# Swapping Side Chains on a Three-Helix Minibinder

The target is an isochorismatase-like domain-containing protein from Betaproteobacteria.

Target sequence: MSATALLVIDFQYGLIELAPRATRGAETLASINRLIAHARACGHRVLFIQHHEADLPRGSEAWQLHPGLDYREGDTVIEKTAADSFLDTSLRQYLDSEEIENLWVGGYASDFCVDTTVRRAASLGYAVTVVADAHTSKDRPHASGETLVAHLNWLWANLAVPGNAIRVLPLAALQSGDDAA

Starting binder, a 66-residue minibinder: MSREEKIRRAVAGLSDGEARDLIAFLRRSAPYLQDKEPEEQEIVLSGLPPDTRAVAREFLEELRRQ

The predicted pose of the binder on its target:
Amino acid sequence: MSATALLVIDFQYGLIELAPRATRGAETLASINRLIAHARACGHRVLFIQHHEADLPRGSEAWQLHPGLDYREGDTVIEKTAADSFLDTSLRQYLDSEEIENLWVGGYASDFCVDTTVRRAASLGYAVTVVADAHTSKDRPHASGETLVAHLNWLWANLAVPGNAIRVLPLAALQSGDDAA
Amino acid sequence: MSREEKIRRAVAGLSDGEARDLIAFLRRSAPYLQDKEPEEQEIVLSGLPPDTRAVAREFLEELRRQ
Repeated sequence: MSATALLVIDFQYGLIELAPRATRGAETLASINRLIAHARACGHRVLFIQHHEADLPRGSEAWQLHPGLDYREGDTVIEKTAADSFLDTSLRQYLDSEEIENLWVGGYASDFCVDTTVRRAASLGYAVTVVADAHTSKDRPHASGETLVAHLNWLWANLAVPGNAIRVLPLAALQSGDDAA
Repeated sequence: MSREEKIRRAVAGLSDGEARDLIAFLRRSAPYLQDKEPEEQEIVLSGLPPDTRAVAREFLEELRRQ
């Protein structure tokens, strides 16, 4: 069996807590921490992706990983400047060096960096599982964050990726599955 | 009670690794959590392992009494 990594995408203080606040931020944080604990118990790698840009400058308070995340000293953090977590980052190199072919995905935002990274990873040949209750968004001009989360979960599960379909599972299904044993 | 004593009391009974991880988490997250309503604090803490959650909850309650 090839190894698994959990990607926790862009769950950063400013993105989640500063107005407008992310949809169900506290609940999503709790789900992500449960997912982190489960991944560690399974012996999976936990990777934090941390975004920066002009409006989220590197080093600012807003840029910091969410203070409620259960990240540990020495955990891998991969910085990015694009929605695609692979673009111009060390993510692919890290995954190759660790012989990782399976990805569990959560974080922020469902409709931007999470979606972009999920689709890119699937196209690159990774076995992708999106954890249905471990990602969130904000209200957008045409849809609530709740609608976006629900829609993206449906979309990924139905997206045509021949030979490498994306899986979308709630956290409870991961915790009760073969990986937990 | 000093911050160190509160932390030591909160981690009593944990392994050294568990205590270190919990102390780091509490030092990082406490300012954030203390500004939240108790209901939201409980939601966030529910994401932690049961033993860690109980210790974290007691730590936050001790801080409120100060």

Every structure and every change in binding described here is a structure prediction model's reasonable guess; nothing was measured in a laboratory.

## Helix 2 along the target's 66–72 loop

The first design made three swaps in the starting binder, F25H, S29V and V44A, and computed binding went down. On the binder's helix 2, Phe25 had packed on the target's Gly68. His25 packed there too, reached Leu69 and Asp70, and added an H-bond to the backbone of Gly68. Val29 packed on the target's Pro67 and Gly68, where Ser29 had made only light contact. On helix 3, Val44 had packed on the target's Ala26 and Leu29, but Ala44 only grazed them and Ala30. Elsewhere, Arg28 lost its H-bond to the backbone of Leu69, and Lys36 its salt bridge with Glu17. The smaller Ala44 may have given up useful nonpolar contact, though the three swaps cannot be separated. The starting binder remained the current lead.

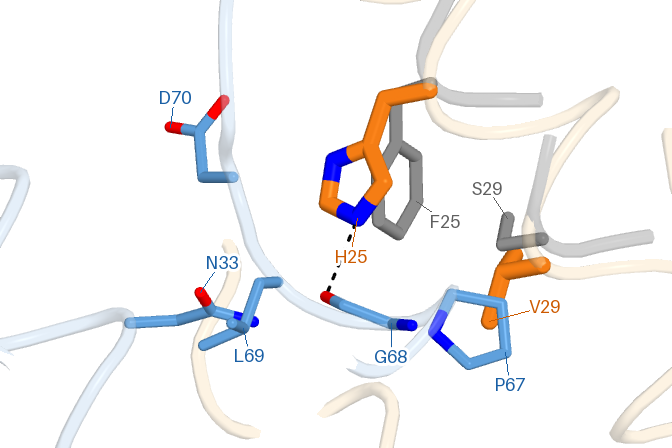
F25H and S29V beside the target's Asn33, Pro67, Gly68, Leu69 and Asp70, with old side chains gray, new ones orange and target residues blue. Dashes in these pictures mark polar contacts in a single prediction; the description keeps to bonds found in a majority of the models.

Next came D21N, R28A and E40S, again on the starting binder, and computed binding fell sharply. The model could no longer place the binder with confidence, so the new contacts are unknown. What stood to be lost is clearer. Asp21 had packed on the target's Arg72, Arg28 had packed on Pro67 and Tyr71 and made H-bonds to the backbone of Leu69 and Tyr71, and Glu40 had formed a salt bridge with Arg21. All three swaps removed a charge, and Ala28 cannot form side-chain H-bonds, which probably hurt, but no single swap can be blamed. The lead was unchanged.

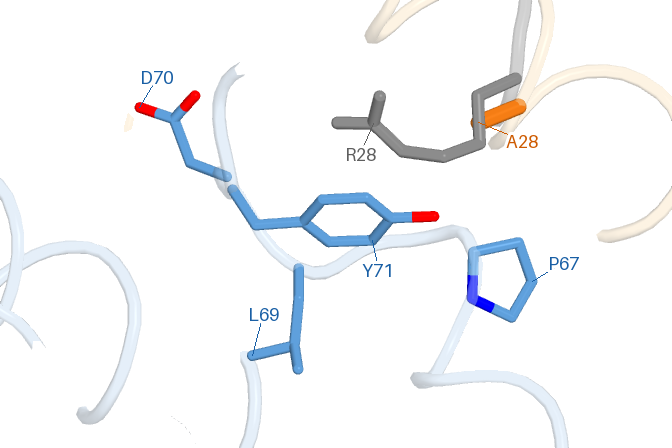
R28A, laid onto the earlier pose, near the target's Pro67, Leu69, Asp70 and Tyr71.

## Glu40 facing Arg21, and Arg28 on the loop

The following design carried one swap, E40K, and computed binding dropped steeply. Glu40 sits on the binder's helix 3, where it paired with the target's Arg21 and packed on Ala26, despite having the like charge of Glu17 nearby. With Lys40, the binder's placement became uncertain. Because this swap stood alone, the result belongs to it. The likely reason is charge: Lys40 would put a positive group near the positive Arg21, replacing attraction with repulsion. The starting binder stayed in the lead.

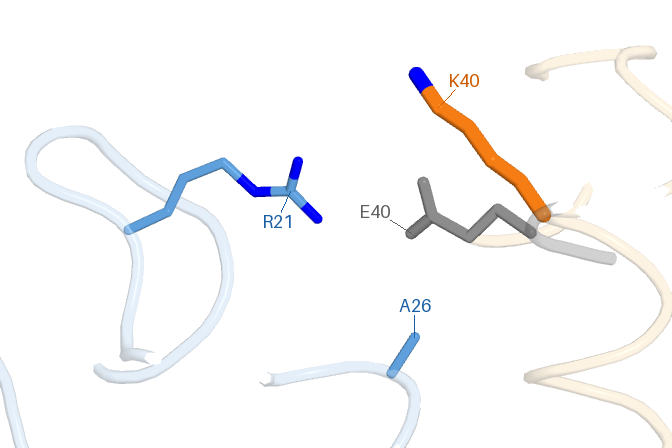
E40K, laid onto the earlier pose, near the target's Arg21 and Ala26.

D21S, R28N and S29D were then tried together on helix 2, and computed binding again fell by a large margin. No trustworthy placement emerged. In the current lead, Asp21 lay against the target's Arg72, Arg28 held the backbone of Leu69 and Tyr71, and Ser29 lightly touched Pro67 and Gly68. Asn28 is polar but shorter than Arg and uncharged, so it may not have reached the same partners. Ser21 gave up a negative charge near Arg72 as well, and the swaps' effects remain tangled. None was carried forward.

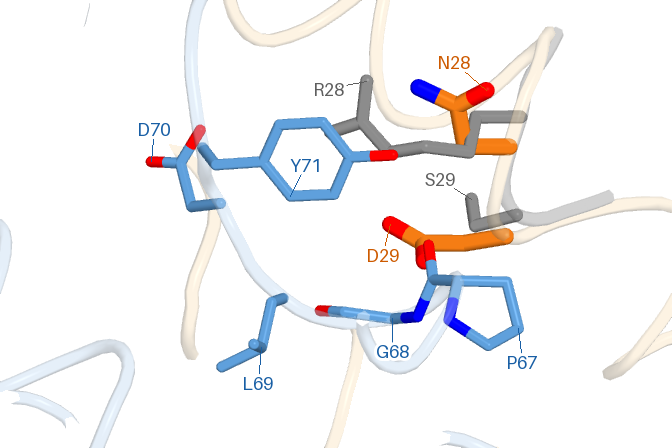
R28N and S29D, laid onto the earlier pose, near the target's Pro67, Gly68, Leu69, Asp70 and Tyr71.

A design with R28S, E40I and I43V also went down in computed binding, though less severely. Here the binder settled in a different pose. Ser28 packed on the target's Ala30 and used its backbone for an H-bond to Asn33. Ile40 packed on Tyr13, Glu61 and Pro67, while Val43 packed on Tyr13 and made a backbone H-bond to Arg21. Ile40 could not form the salt bridge that Glu40 had made with Arg21, which may be part of the cost. With the whole binder moved, the contacts cannot assign the loss to one swap. The starting binder was still the lead.

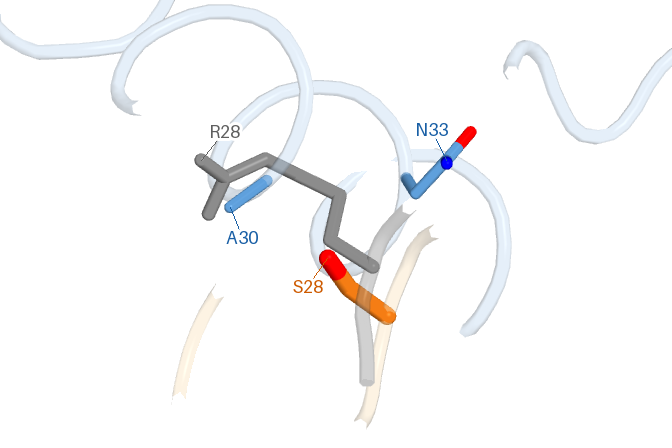
R28S near the target's Ala30 and Asn33, with the old binder laid onto the new pose.

## The Gly47 turn beside Arg34

One swap, G47N, was made in the loop after helix 3, and computed binding fell heavily. In the current lead, Gly47 shared a backbone-to-backbone H-bond with the target's Arg34. Asn47 instead made a side-chain H-bond to the backbone of Ala30 and packed on Ala30 and Arg34. The change spread along the interface: Asp21 lost its packing on Arg72 and Phe25 its packing on Gly68, while Arg28 packed on Gly68, Leu69 and Asp70 but lost its H-bond to the backbone of Leu69. A new side chain probably crowded a spot that suits glycine, which has none. Gly47 was kept.

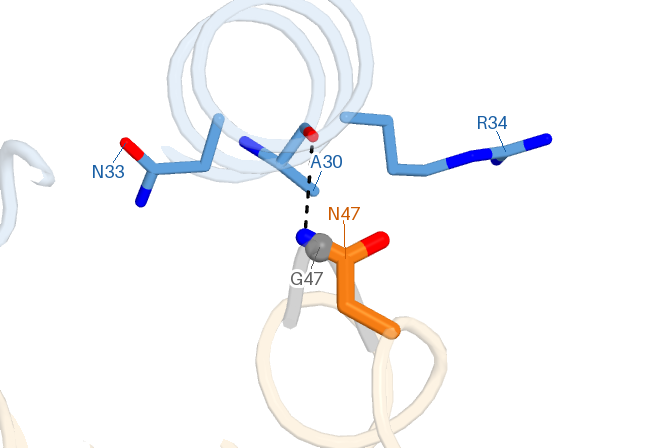
G47N near the target's Ala30, Asn33 and Arg34.

D21Q, R28M and S46E were combined next, and computed binding was far lower than the lead's. The predicted placement was not reliable. Ser46, at the end of helix 3, had made H-bonds to the target's Arg34 through both its backbone and its side chain. Arg28 had held the loop's backbone with its side chain, and Asp21 had faced Arg72. Met28 is long but nonpolar, so it could not replace Arg28's H-bonds, a plausible part of the loss. The effect of Glu46 cannot be isolated, and the lead did not change.

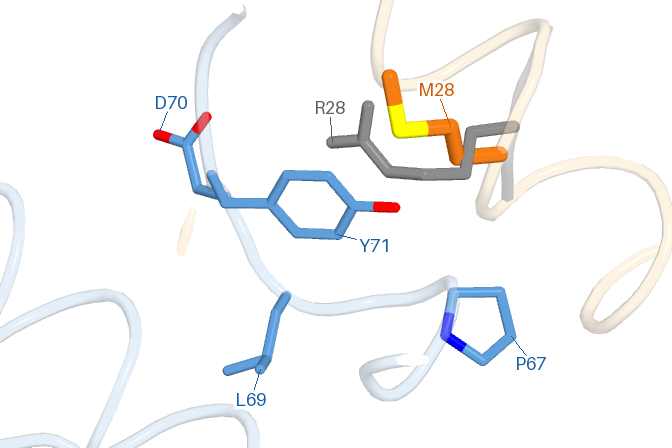
R28M, laid onto the earlier pose, near the target's Pro67, Leu69, Asp70 and Tyr71.

Three larger side chains arrived together in S29Y, K36W and G47M, and computed binding went down by a wide margin. The model gave no dependable pose. Ser29 had only brushed the target's Pro67 and Gly68. Lys36, in the loop between helices 2 and 3, had formed a salt bridge with Glu17 while lying close to the like-charged Arg21. Gly47 had met Arg34 through its backbone. Added bulk at positions 29 and 47 may have been hard to fit, but this design does not show which swap mattered most. The starting binder held its place.

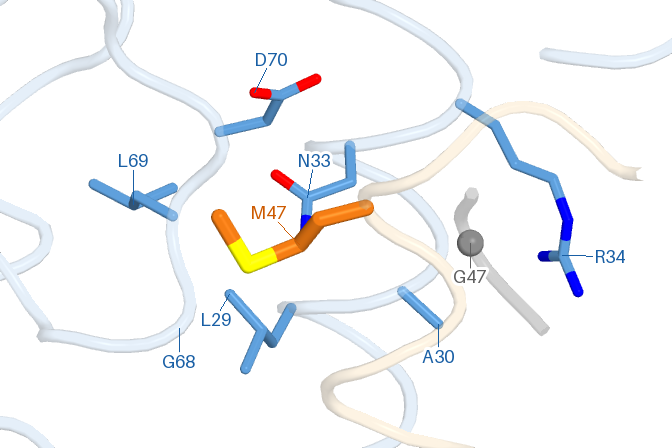
G47M, laid onto the earlier pose, near the target's Leu29, Ala30, Asn33, Arg34, Gly68, Leu69 and Asp70.

## The middle of helix 2

R28F, Y32S and S46D were the next swaps, and computed binding suffered a large drop. Where the binder would sit became unclear. Tyr32, on helix 2, had packed on the target's Glu17, Leu29, His66 and Pro67 and formed an H-bond to Glu17. Ser32 is much smaller and has no aromatic ring, so much of that packing surface was probably lost. Phe28 also lacked the polar group that let Arg28 bond to the loop's backbone, and Asp46 replaced a serine that had bonded to Arg34. The losses overlap, and the lead stayed as it was.

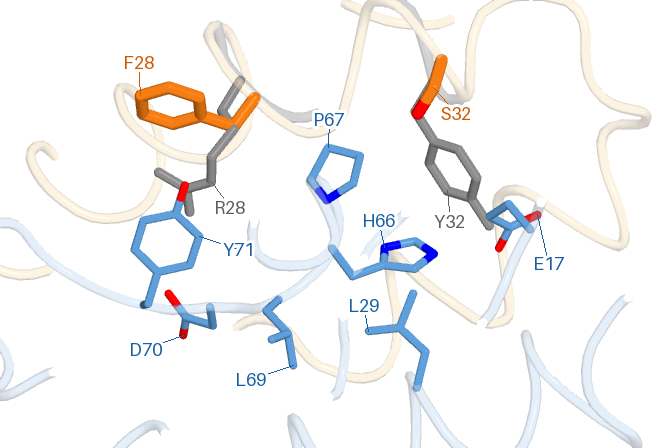
R28F and Y32S, laid onto the earlier pose, near the target's Glu17, Leu29, His66, Pro67, Leu69, Asp70 and Tyr71.

With F25L, R28T and K36R, computed binding once more went sharply down. The contacts could not be read with any confidence. Phe25 had packed on the target's Gly68, Arg28 had gripped the neighboring backbone, and Lys36 had paired with Glu17. Arg36 kept the positive charge, so charge loss at that position is not the explanation. Thr28 is short and uncharged, and may have failed to replace Arg28's reach, though F25L and K36R came with it. All three swaps were dropped.

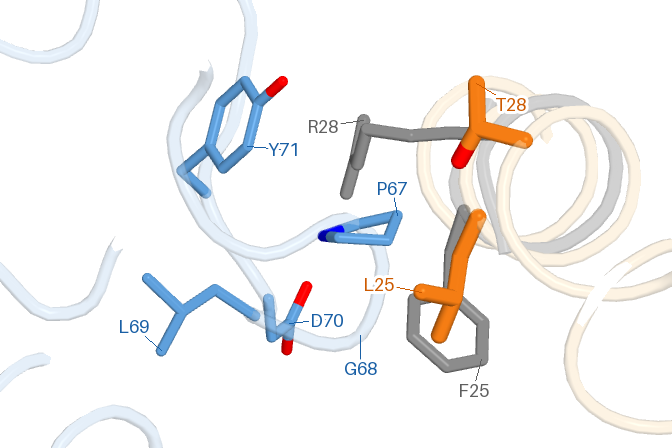
R28T and F25L, laid onto the earlier pose, near the target's Pro67, Gly68, Leu69, Asp70 and Tyr71.

## The turn and helix 3

G47V was tested alone, and computed binding fell far below that of the current lead. Gly47's backbone H-bond with the target's Arg34 could no longer be relied on, because the pose itself was in doubt. Val47 is nonpolar where Asn47 was polar, yet both single swaps brought large losses. What they share is a side chain where glycine has none, so bulk is the likelier problem. Glycine stayed.

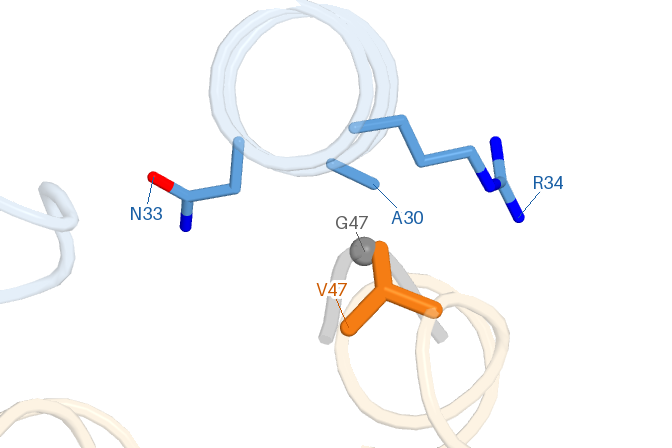
G47V near the target's Ala30, Asn33 and Arg34.

Another single swap, E40V, also lowered computed binding, plainly but less than E40K had. Val40 kept only light contact with the target's Ala26. The salt bridge between Glu40 and Arg21 was gone, as was the crowding between Glu40 and the like-charged Glu17. The order of the two results fits a charge argument: a neutral side chain loses the attraction to Arg21, whereas a positive one would also add repulsion. Glu40 remained in the lead.

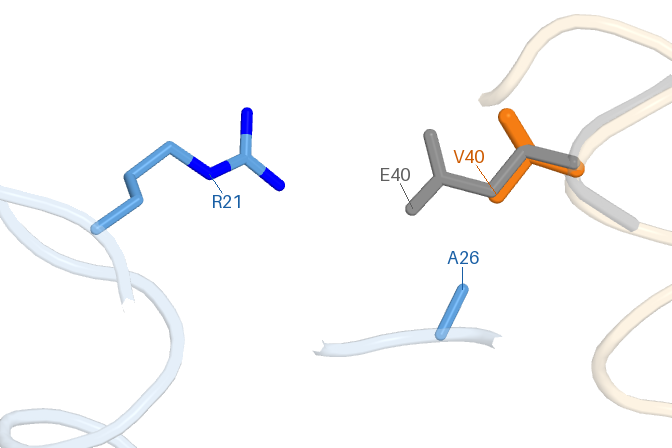
E40V near the target's Arg21 and Ala26.

R28F, E40T and I43Y were swapped together, and the result was a large fall in computed binding. The binder had no clear predicted seat on the target. Ile43, on helix 3, had packed on the target's Ala26 and Glu27, beside Glu40 and its salt bridge with Arg21. Thr40 removed the negative charge, and Phe28 removed the side chain that bonded to the backbone of Leu69 and Tyr71. Either loss could have contributed, and the role of Tyr43 is unknown. The starting binder was still the one to build on.

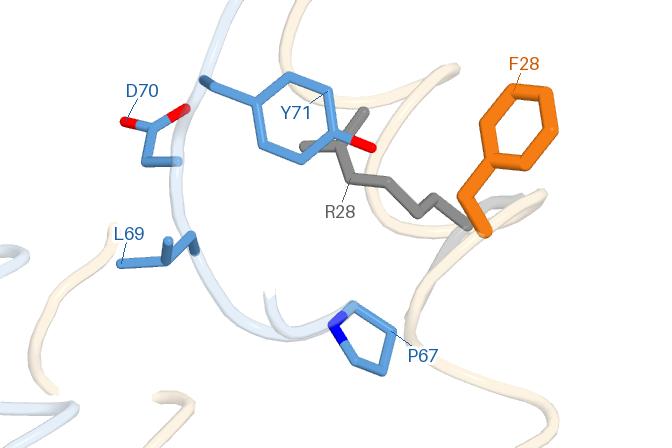
R28F, laid onto the earlier pose, near the target's Pro67, Leu69, Asp70 and Tyr71.

## Position 29 and its neighbors

The next design had a single swap, S29A, and computed binding went up. Ala29 touched the target's Pro67 and Gly68 as lightly as Ser29 had, so the contacts do not explain the gain. One possibility is that a small nonpolar side chain is less costly to bury there than serine's polar one. S29A was carried forward, and the starting binder with this swap became the current lead.

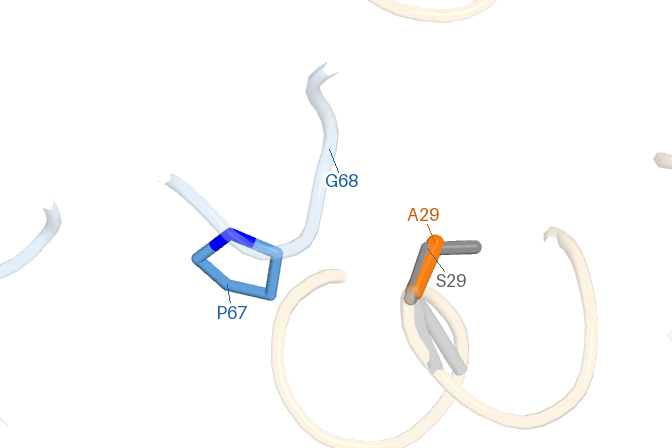
S29A near the target's Pro67 and Gly68.

On that new lead, F25L, A29L and I43E left computed binding about the same. Phe25 had been packing on the target's Gly68, Leu69 and Asp70, and Leu25 kept Gly68 and Asp70. Leu29 touched Pro67 and Gly68 no more firmly than Ala29. Glu43 still packed on Ala26 and Glu27, but brought its negative charge close to Glu27's. Lys36 lost its salt bridge with Glu17. Gains and losses may have offset one another, and the contacts do not say how. The lead kept Phe25, Ala29 and Ile43.

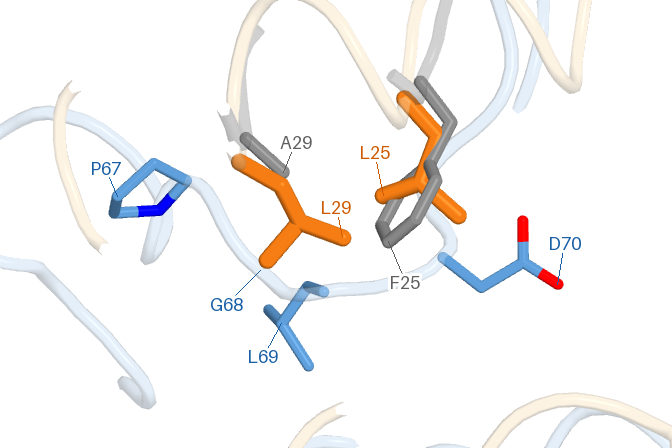
F25L and A29L near the target's Pro67, Gly68, Leu69 and Asp70.

L22A, Y32F and V44M were then added to the lead, and computed binding went up. Position 22, on helix 2, had no steady contact with the target before or after. Phe32 gave up Tyr32's H-bond to Glu17 and its packing on Leu29, but stayed packed on Glu17, His66 and Pro67 and gained Tyr13. Met44 packed on Ala26 and Leu29, as Val44 had. Phe25 lost its packing on Leu69 and Asp70, and Lys36 its salt bridge with Glu17. The kept aromatic ring may have mattered more than the lost hydroxyl, but the gain belongs to the three swaps jointly. All three joined S29A in the current lead.

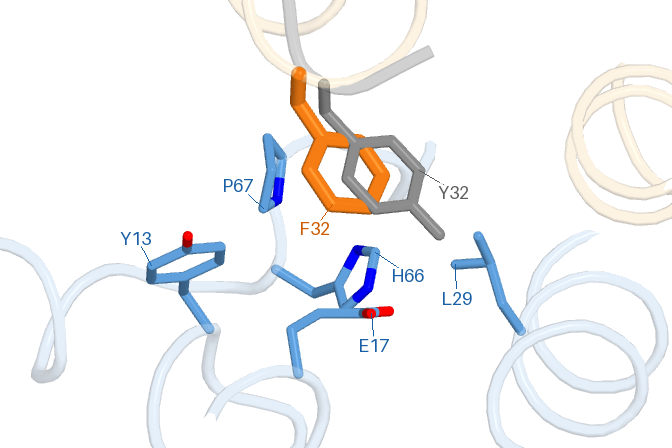
Y32F near the target's Tyr13, Glu17, Leu29, His66 and Pro67.

## The loops flanking helix 3

E37D, a single swap in the loop before helix 3, left computed binding essentially level. Neither Glu37 nor Asp37 made steady contact with the target. The swap kept the negative charge and only shortened the side chain, so a small effect is unsurprising. It was not carried forward.

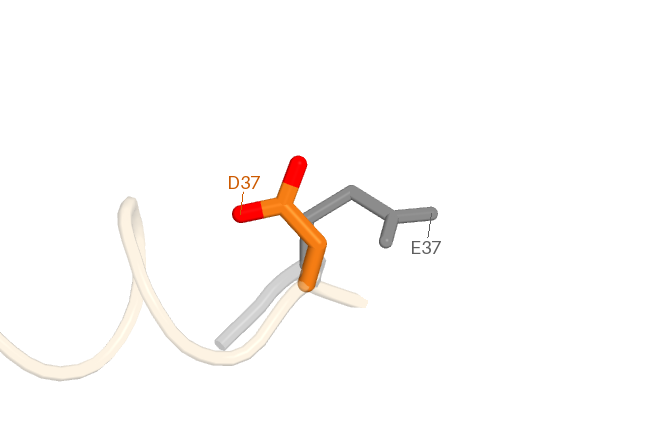
E37D, with no target residue close enough to be drawn.

E40D, L48I and P49L were made together on the same lead, and computed binding fell a long way. Asp40 had no steady contact with the target, whereas Glu40 had paired with Arg21. In the loop after helix 3, Ile48 packed on Asn33, while Leu48 had lightly touched Asn33, Gly68 and Asp70. Leu49 grazed Ala37 and Arg72, where Pro49 had grazed Asp70 and Arg72. Lys36 regained its salt bridge with Glu17, but Ser46 lost its backbone H-bond to Arg34. Aspartate has glutamate's charge on a shorter side chain, so it may not have reached Arg21; the loop swaps could also have contributed. The lead stood.

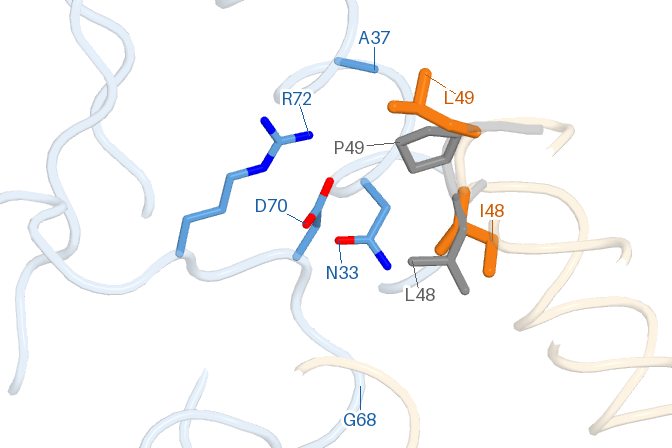
L48I and P49L near the target's Asn33, Ala37, Gly68, Asp70 and Arg72.

## The final design

The best design overall was the starting binder with L22A, S29A, Y32F and V44M, and its computed binding was higher than the start's. Its predicted pose was confident.

Final sequence: MSREEKIRRAVAGLSDGEARDAIAFLRRAAPFLQDKEPEEQEIMLSGLPPDTRAVAREFLEELRRQ

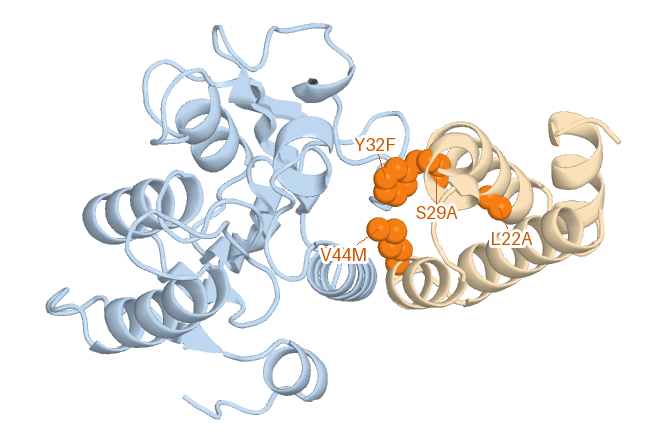
The whole final complex, with the target pale blue, the binder pale orange and the side chains that differ from the start shown as orange spheres.

## What this target wants from a binder

The predictions favor a long, positive side chain at position 28. In the final design, Arg28 made H-bonds to the backbone of the target's Pro67, Leu69 and Tyr71. Every design that replaced it lost computed binding, although always alongside other swaps. Nearby, Asp21 suits Arg72 by charge, but its replacements were never tested alone.

Position 40 favors glutamate, facing the target's Arg21. Losing the charge lowered computed binding, and reversing it lowered it much more. Aspartate also did badly, but only in company with two loop swaps.

Position 47 favors glycine. Asparagine and valine each failed alone in the predictions, so side chains there are best avoided. Next to it, Ser46 bonds to Arg34; acidic replacements appeared only in designs that fell sharply, never by themselves.

The nonpolar contacts leave more room. Position 29 favors small alanine. Position 32 appears to want an aromatic ring that packs on His66 and Pro67, with no clear need for tyrosine's hydroxyl. Position 44 seems to accept methionine against Ala26 and Leu29, while alanine there may be too small. Positions 25 and 43 tolerated leucine and glutamate in one combined design, so the evidence for Phe25 and Ile43 is weaker. The salt bridge between Lys36 and Glu17 came and went, and the final design did without it.